A lone histidine sits among the leucines of a largely helical site on the target, a nucleotidyltransferase domain-containing protein from a Burkholderiales bacterium. The binder is a nanobody (VHH). Every structure and every verdict on binding here comes from computation, not measurement.

Target sequence: MTPSEALNLHREALRQLCRSYGFARPCVFGSVLTHTDTEDSDLDLLVESQDGTTLFTLAGLEQDAQVLTGVRVSVLTPGFLSPKYRDRVMRQAEPL

Starting nanobody: QVQLQESGGGLVQPGGSLRLSCTASESISNFLVVGWYRQISGKERELVARILIGSPGTDYSDSVKGRFTITRDNTKNTVYLQMNSLKRGDTAVYYCNAIFIRGRRLQQIWGQGTQVTVSS

Predicted structure:
Amino acid sequence: MTPSEALNLHREALRQLCRSYGFARPCVFGSVLTHTDTEDSDLDLLVESQDGTTLFTLAGLEQDAQVLTGVRVSVLTPGFLSPKYRDRVMRQAEPL
Amino acid sequence: QVQLQESGGGLVQPGGSLRLSCTASESISNFLVVGWYRQISGKERELVARILIGSPGTDYSDSVKGRFTITRDNTKNTVYLQMNSLKRGDTAVYYCNAIFIRGRRLQQIWGQGTQVTVSS
Repeated sequence: MTPSEALNLHREALRQLCRSYGFARPCVFGSVLTHTDTEDSDLDLLVESQDGTTLFTLAGLEQDAQVLTGVRVSVLTPGFLSPKYRDRVMRQAEPL
Repeated sequence: QVQLQESGGGLVQPGGSLRLSCTASESISNFLVVGWYRQISGKERELVARILIGSPGTDYSDSVKGRFTITRDNTKNTVYLQMNSLKRGDTAVYYCNAIFIRGRRLQQIWGQGTQVTVSS
């Protein structure tokens, strides 16, 4: 199963999961948006940091999202990206 | 505290059919996904089929597409797996699985399993 296929199936459940972590506006980015994803690709999520967001928080969401969707999920925040990469990701990203 | 109970397993000849049932101890409308996994002896547990609750959608492994059908009955808190055209390679313990959110984290529960044996 590719990330695009997983997203088509689980989009609403994935939104609910992100909201349960306190992330109100999760986005997708990367190969799913360019339709270049393969079965080896991650589903790339972008979330905004909240009070209490840690690397442990992001890792927990990644694990839960993988259990839910059946594909590997990568979760990033803008603050952990280099400025050049951040600008590109922020322009590309679309709402989940 | 939430419990799943599988039933409907048994012995069947190749080409035969069985219907598995998975009944939850609470309303299945509280779940995100309910599914069936199987463990073939000597192998890791693998996905068979999943059905989404609250939105349309089903997901099947390639090995069972066209032969197995997952359905649900919310009034009975039950998810079914109709298994047709059974093969010897389908011999396994079949486990029901449910996924839901409680608190802020995803929770996952498993039933105890039901044996399906396909033999001549």

Numbering runs sequentially along each chain, not by an antibody scheme. Each mutant is built on and compared with the reference, the best design so far, which is initially the starting nanobody.

The double mutant L32T/L106V ranks worse. In CDR1, Leu32 rests against target Leu68, whereas threonine only grazes it and Ala13. In CDR3, Val106 keeps the leucine's contacts with target Leu17, Asp64 and Val67, and binder Gln108 gains one with Val67. Lost packing at position 32 is a plausible cause, though neither substitution is tested alone.

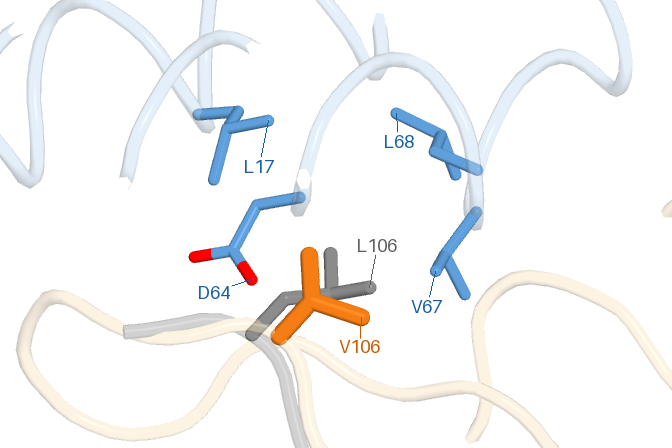
L106V beside target Leu17, Asp64, Val67 and Leu68, with the old side chain gray, the new one orange and target residues blue. Only one of the repeated predictions is pictured each time, with dashes for its possible hydrogen bonds; the text counts only contacts that most of the models share.

With D59V/I99E, computed binding goes down sharply. Asp59 in CDR2 normally lies against target Leu9, and Ile99 in CDR3 against Val67, but the mutant cannot be placed reliably. Pressing a charged glutamate onto valine may be costly, although Val59 could share the blame.

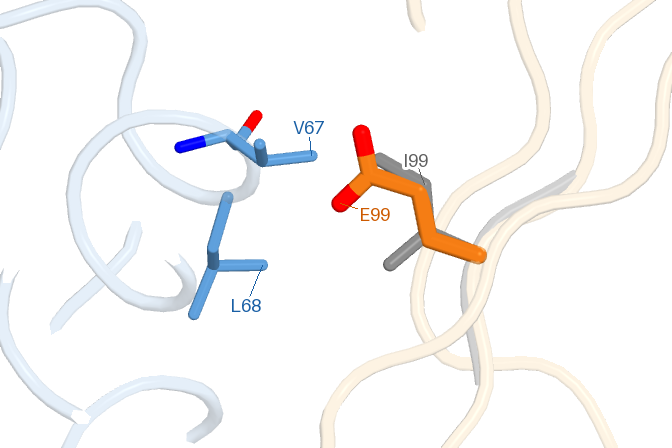
I99E overlaid on the reference pose, near target Val67 and Leu68.

L52A is predicted to be harmful. Leu52 in CDR2 spans target Leu9 and His10, while alanine just brushes Leu9. A methyl group seems too short to engage this patch.

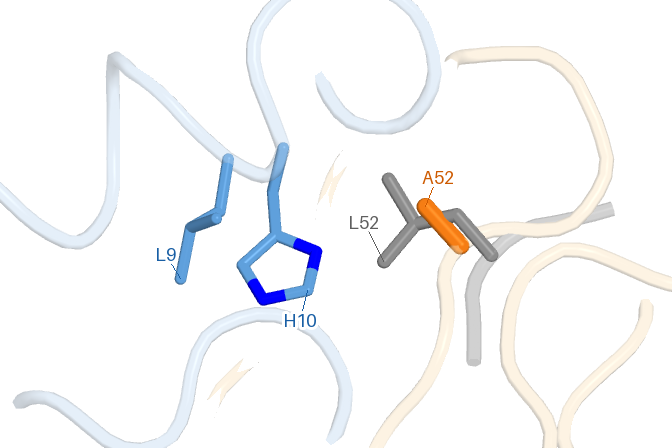
L52A with target Leu9 and His10.

I99W is predicted to bind far worse. Isoleucine fits against target Val67, but tryptophan leaves the binding mode uncertain. Both are hydrophobic, so the double ring is probably too bulky.

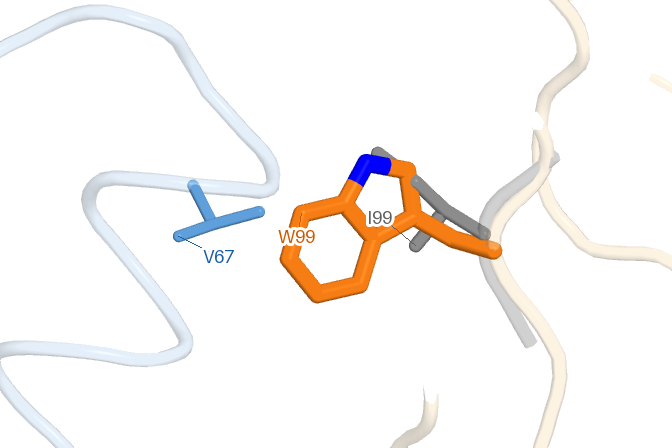
I99W superimposed on the reference pose, beside target Val67.

L106F also ranks far worse. Leu106 nestles among target Leu17, Asp64 and Val67, with its backbone hydrogen-bonded to Asp64. No dependable complex emerges with phenylalanine, whose rigid ring may not fit between these helical residues.

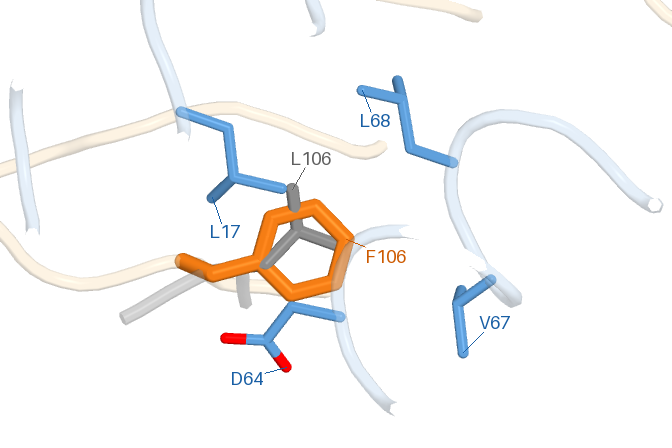
L106F among target Leu17, Asp64, Val67 and Leu68.

R50S sends computed binding steeply down. Arg50 in CDR2 donates a hydrogen bond to the backbone of target Leu68. Serine presumably cannot reach that far, though the mutant's model is too uncertain to show it.

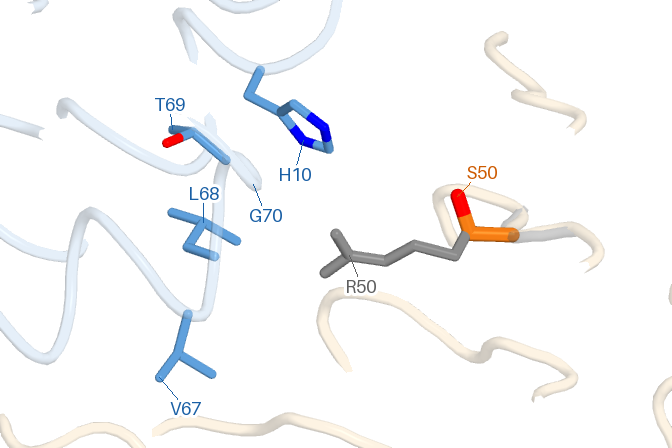
R50S laid over the reference pose, with target His10, Val67, Leu68, Thr69 and Gly70.

The CDR3 pair R102E/R104N is predicted to be very harmful. Arg102 has no lasting target contact, and Arg104 bonds to target Ser20 through its backbone, which asparagine could also do. The contacts therefore do not explain why the mutant lacks a convincing pose; the shift toward negative charge is one possibility.

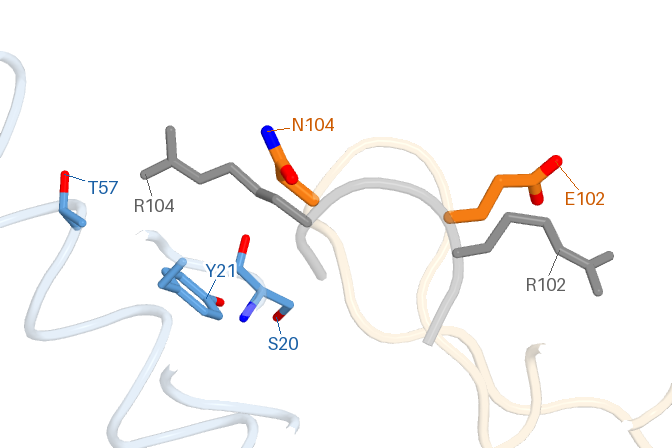
R102E/R104N with target Ser20, Tyr21 and Thr57.

G57D ranks much worse. Gly57 in CDR2 only skims target Leu9, yet replacing it leaves the docking unresolved. The loop may need glycine's backbone freedom, or a carboxylate may be unwelcome beside leucine.

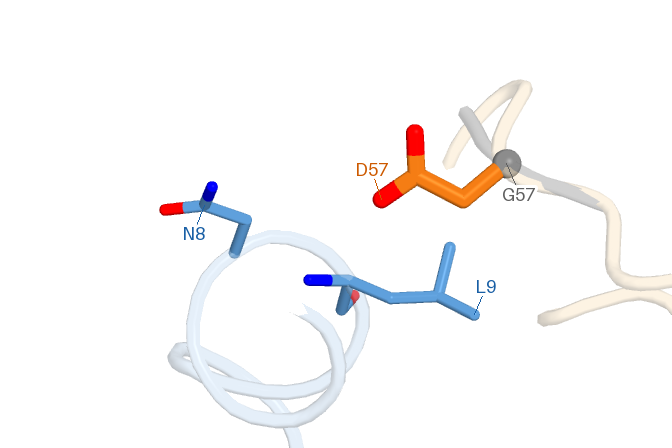
G57D placed on the reference pose, near target Asn8 and Leu9.

For R50H/R105M, computed binding goes far down. In the reference, Arg50 bonds to the target backbone, while Arg105 in CDR3 forms a hydrogen bond with target Tyr21 and a salt bridge with Asp64. Neither replacement offers arginine's reach and charge, which may be why no trustworthy pose results.

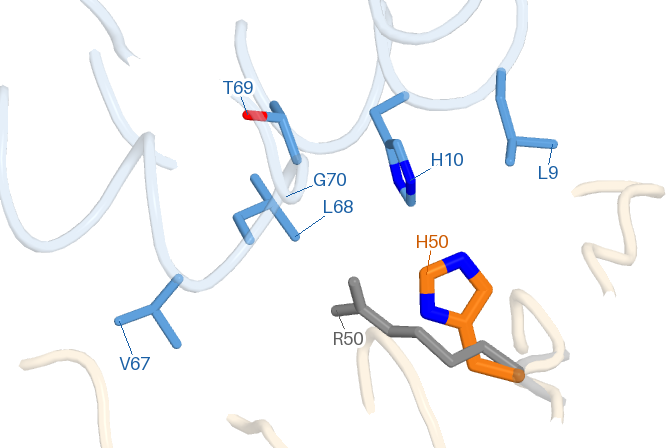
R50H overlaid on the reference pose, with target Leu9, His10 and Val67 through Gly70.

R105F is predicted to bind worse. Phenylalanine makes only glancing contact with target Tyr21 and Asp64, and losing the hydrogen bond and salt bridge probably matters. Elsewhere, binder Ile99 gains target Leu68 and binder Gln108 gains Val67, while binder Leu52 loses His10.

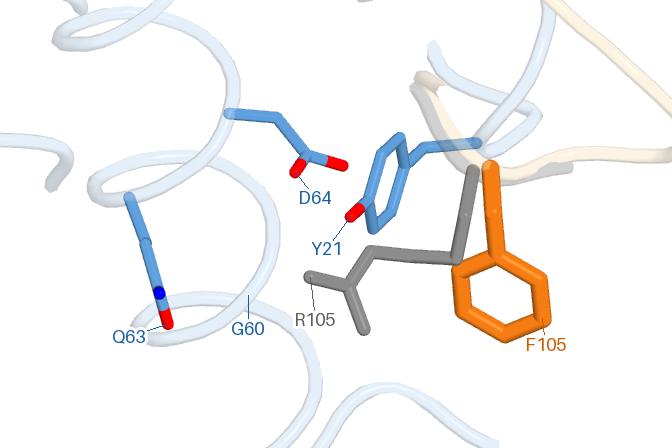
R105F with target Tyr21, Gly60, Gln63 and Asp64.

T58W is predicted to be harmless, ranking about level with the reference, and is not kept. Both side chains at this CDR2 position hardly meet target Leu9, suggesting that the added bulk stays outside the interface.

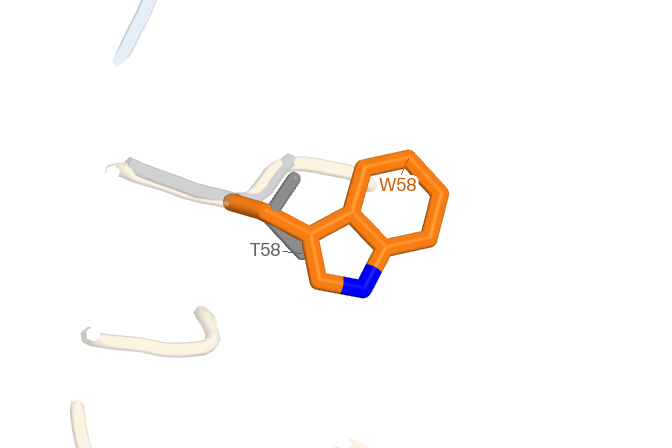
T58W, with no target residue close enough to draw.

With G54V, computed binding goes up, and this mutant becomes the reference. Gly54 in CDR2 has no consistent partner, whereas valine leans on target Glu12 and Ala13. Binder Ile99 also picks up target Leu68. The small hydrophobic side chain appears to cover helix surface that glycine leaves open.

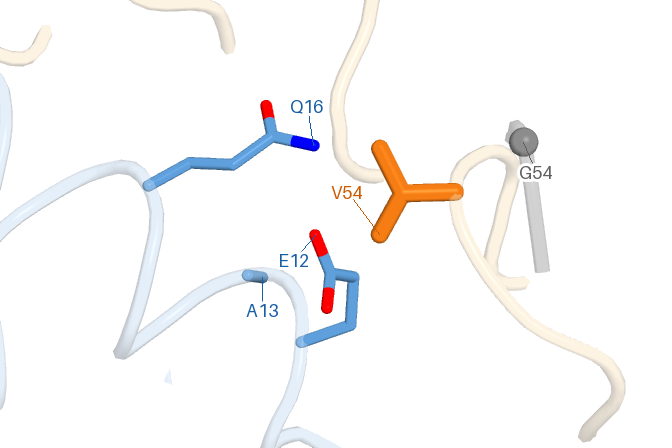
G54V beside target Glu12, Ala13 and Gln16.

L52D ranks better and is carried forward alongside Val54. Aspartate gives up leucine's contact with target Leu9 but stays against His10 and adds a hydrogen bond to it. Binder Arg50 gains a bond to the backbone of target Val67, while binder Ile99 loses Leu68. Read with L52A, this suggests that engaging the histidine is what counts: alanine misses it, leucine touches it, and aspartate supplies a polar partner.

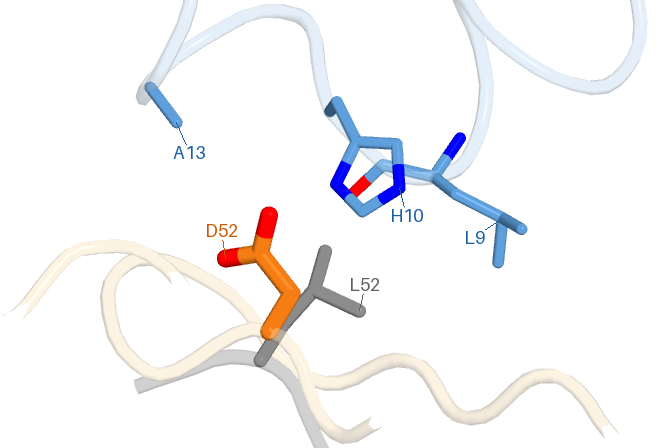
L52D with target Leu9, His10 and Ala13.

L32I is predicted to bind much worse. In the current reference, Leu32 bridges target Ala13 and Leu68, but isoleucine retains only Ala13. Like the earlier threonine, it branches close to the backbone, a shape that seems less able to reach Leu68.

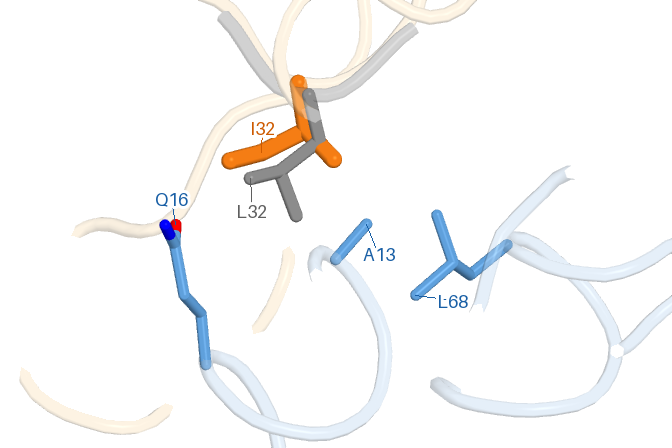
L32I near target Ala13, Gln16 and Leu68.

V54I/L106E is predicted to be strongly harmful. Val54 lies along target Glu12, Ala13 and Gln16 in the reference, and Leu106 against Leu17, Asp64 and Val67; the mutant has no reliable placement. Glutamate would bring charge into a greasy patch beside another acid, making it the likelier culprit, but the effect of Ile54 is unknown.

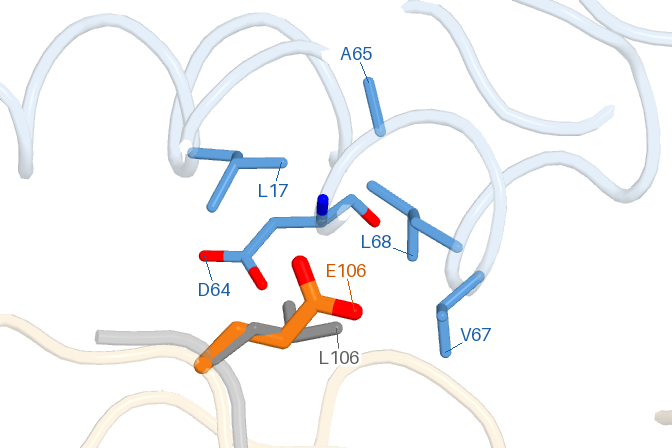
L106E superimposed on the reference pose, with target Leu17, Asp64, Ala65, Val67 and Leu68.

D59N/I99L is predicted to be helpful and becomes the reference. Asp59, which by now touches target Met1, gives way to an asparagine against Leu9. Leu99 covers both target Val67 and Leu68, where isoleucine meets only Val67, and binder Gln108 loses its Val67 contact. A neutral amide beside leucine and broader hydrophobic packing could each help, and their shares cannot be separated.

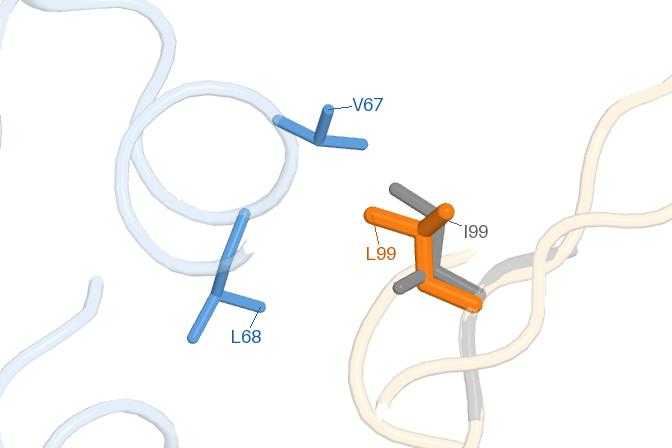
I99L beside target Val67 and Leu68.

The best design overall carries L52D/G54V/D59N/I99L. It ranks far better than the starting nanobody, and its interface is predicted with confidence.

Final nanobody: QVQLQESGGGLVQPGGSLRLSCTASESISNFLVVGWYRQISGKERELVARIDIVSPGTNYSDSVKGRFTITRDNTKNTVYLQMNSLKRGDTAVYYCNALFIRGRRLQQIWGQGTQVTVSS

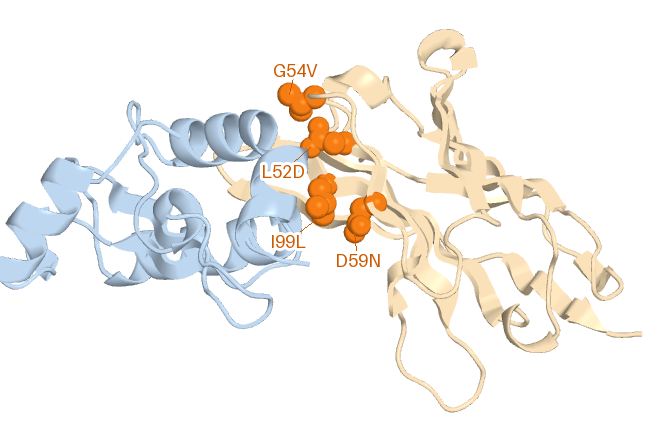
The final complex, with the target pale blue, the binder pale orange and side chains that differ from the start as orange spheres.

The predictions favor a binder that surrounds target Val67 and Leu68 with medium-sized aliphatic side chains, specifically leucines at positions 32, 99 and 106. Binder Ile101, never varied, extends this packing to target Gln16, Leu17 and Ser20. In CDR2 they favor a long hydrogen-bond donor, Arg50, for the target backbone; a polar partner, Asp52, for His10; and a small hydrophobe, Val54, against Glu12 and Ala13. Asn59 is favored at least in company with Leu99.

Binder Gly57 and the Arg102/Arg104 pair are best retained, with the backbone of Arg104 bonding to target Ser20. Arg105 is also preferred to the replacements tried, although its starting contacts are not among those of the final interface. What the predictions disfavor is aromatic bulk at 99 or 106, probably acids there too, early branching at 32, and side chains too short to reach their partners at 50 and 52.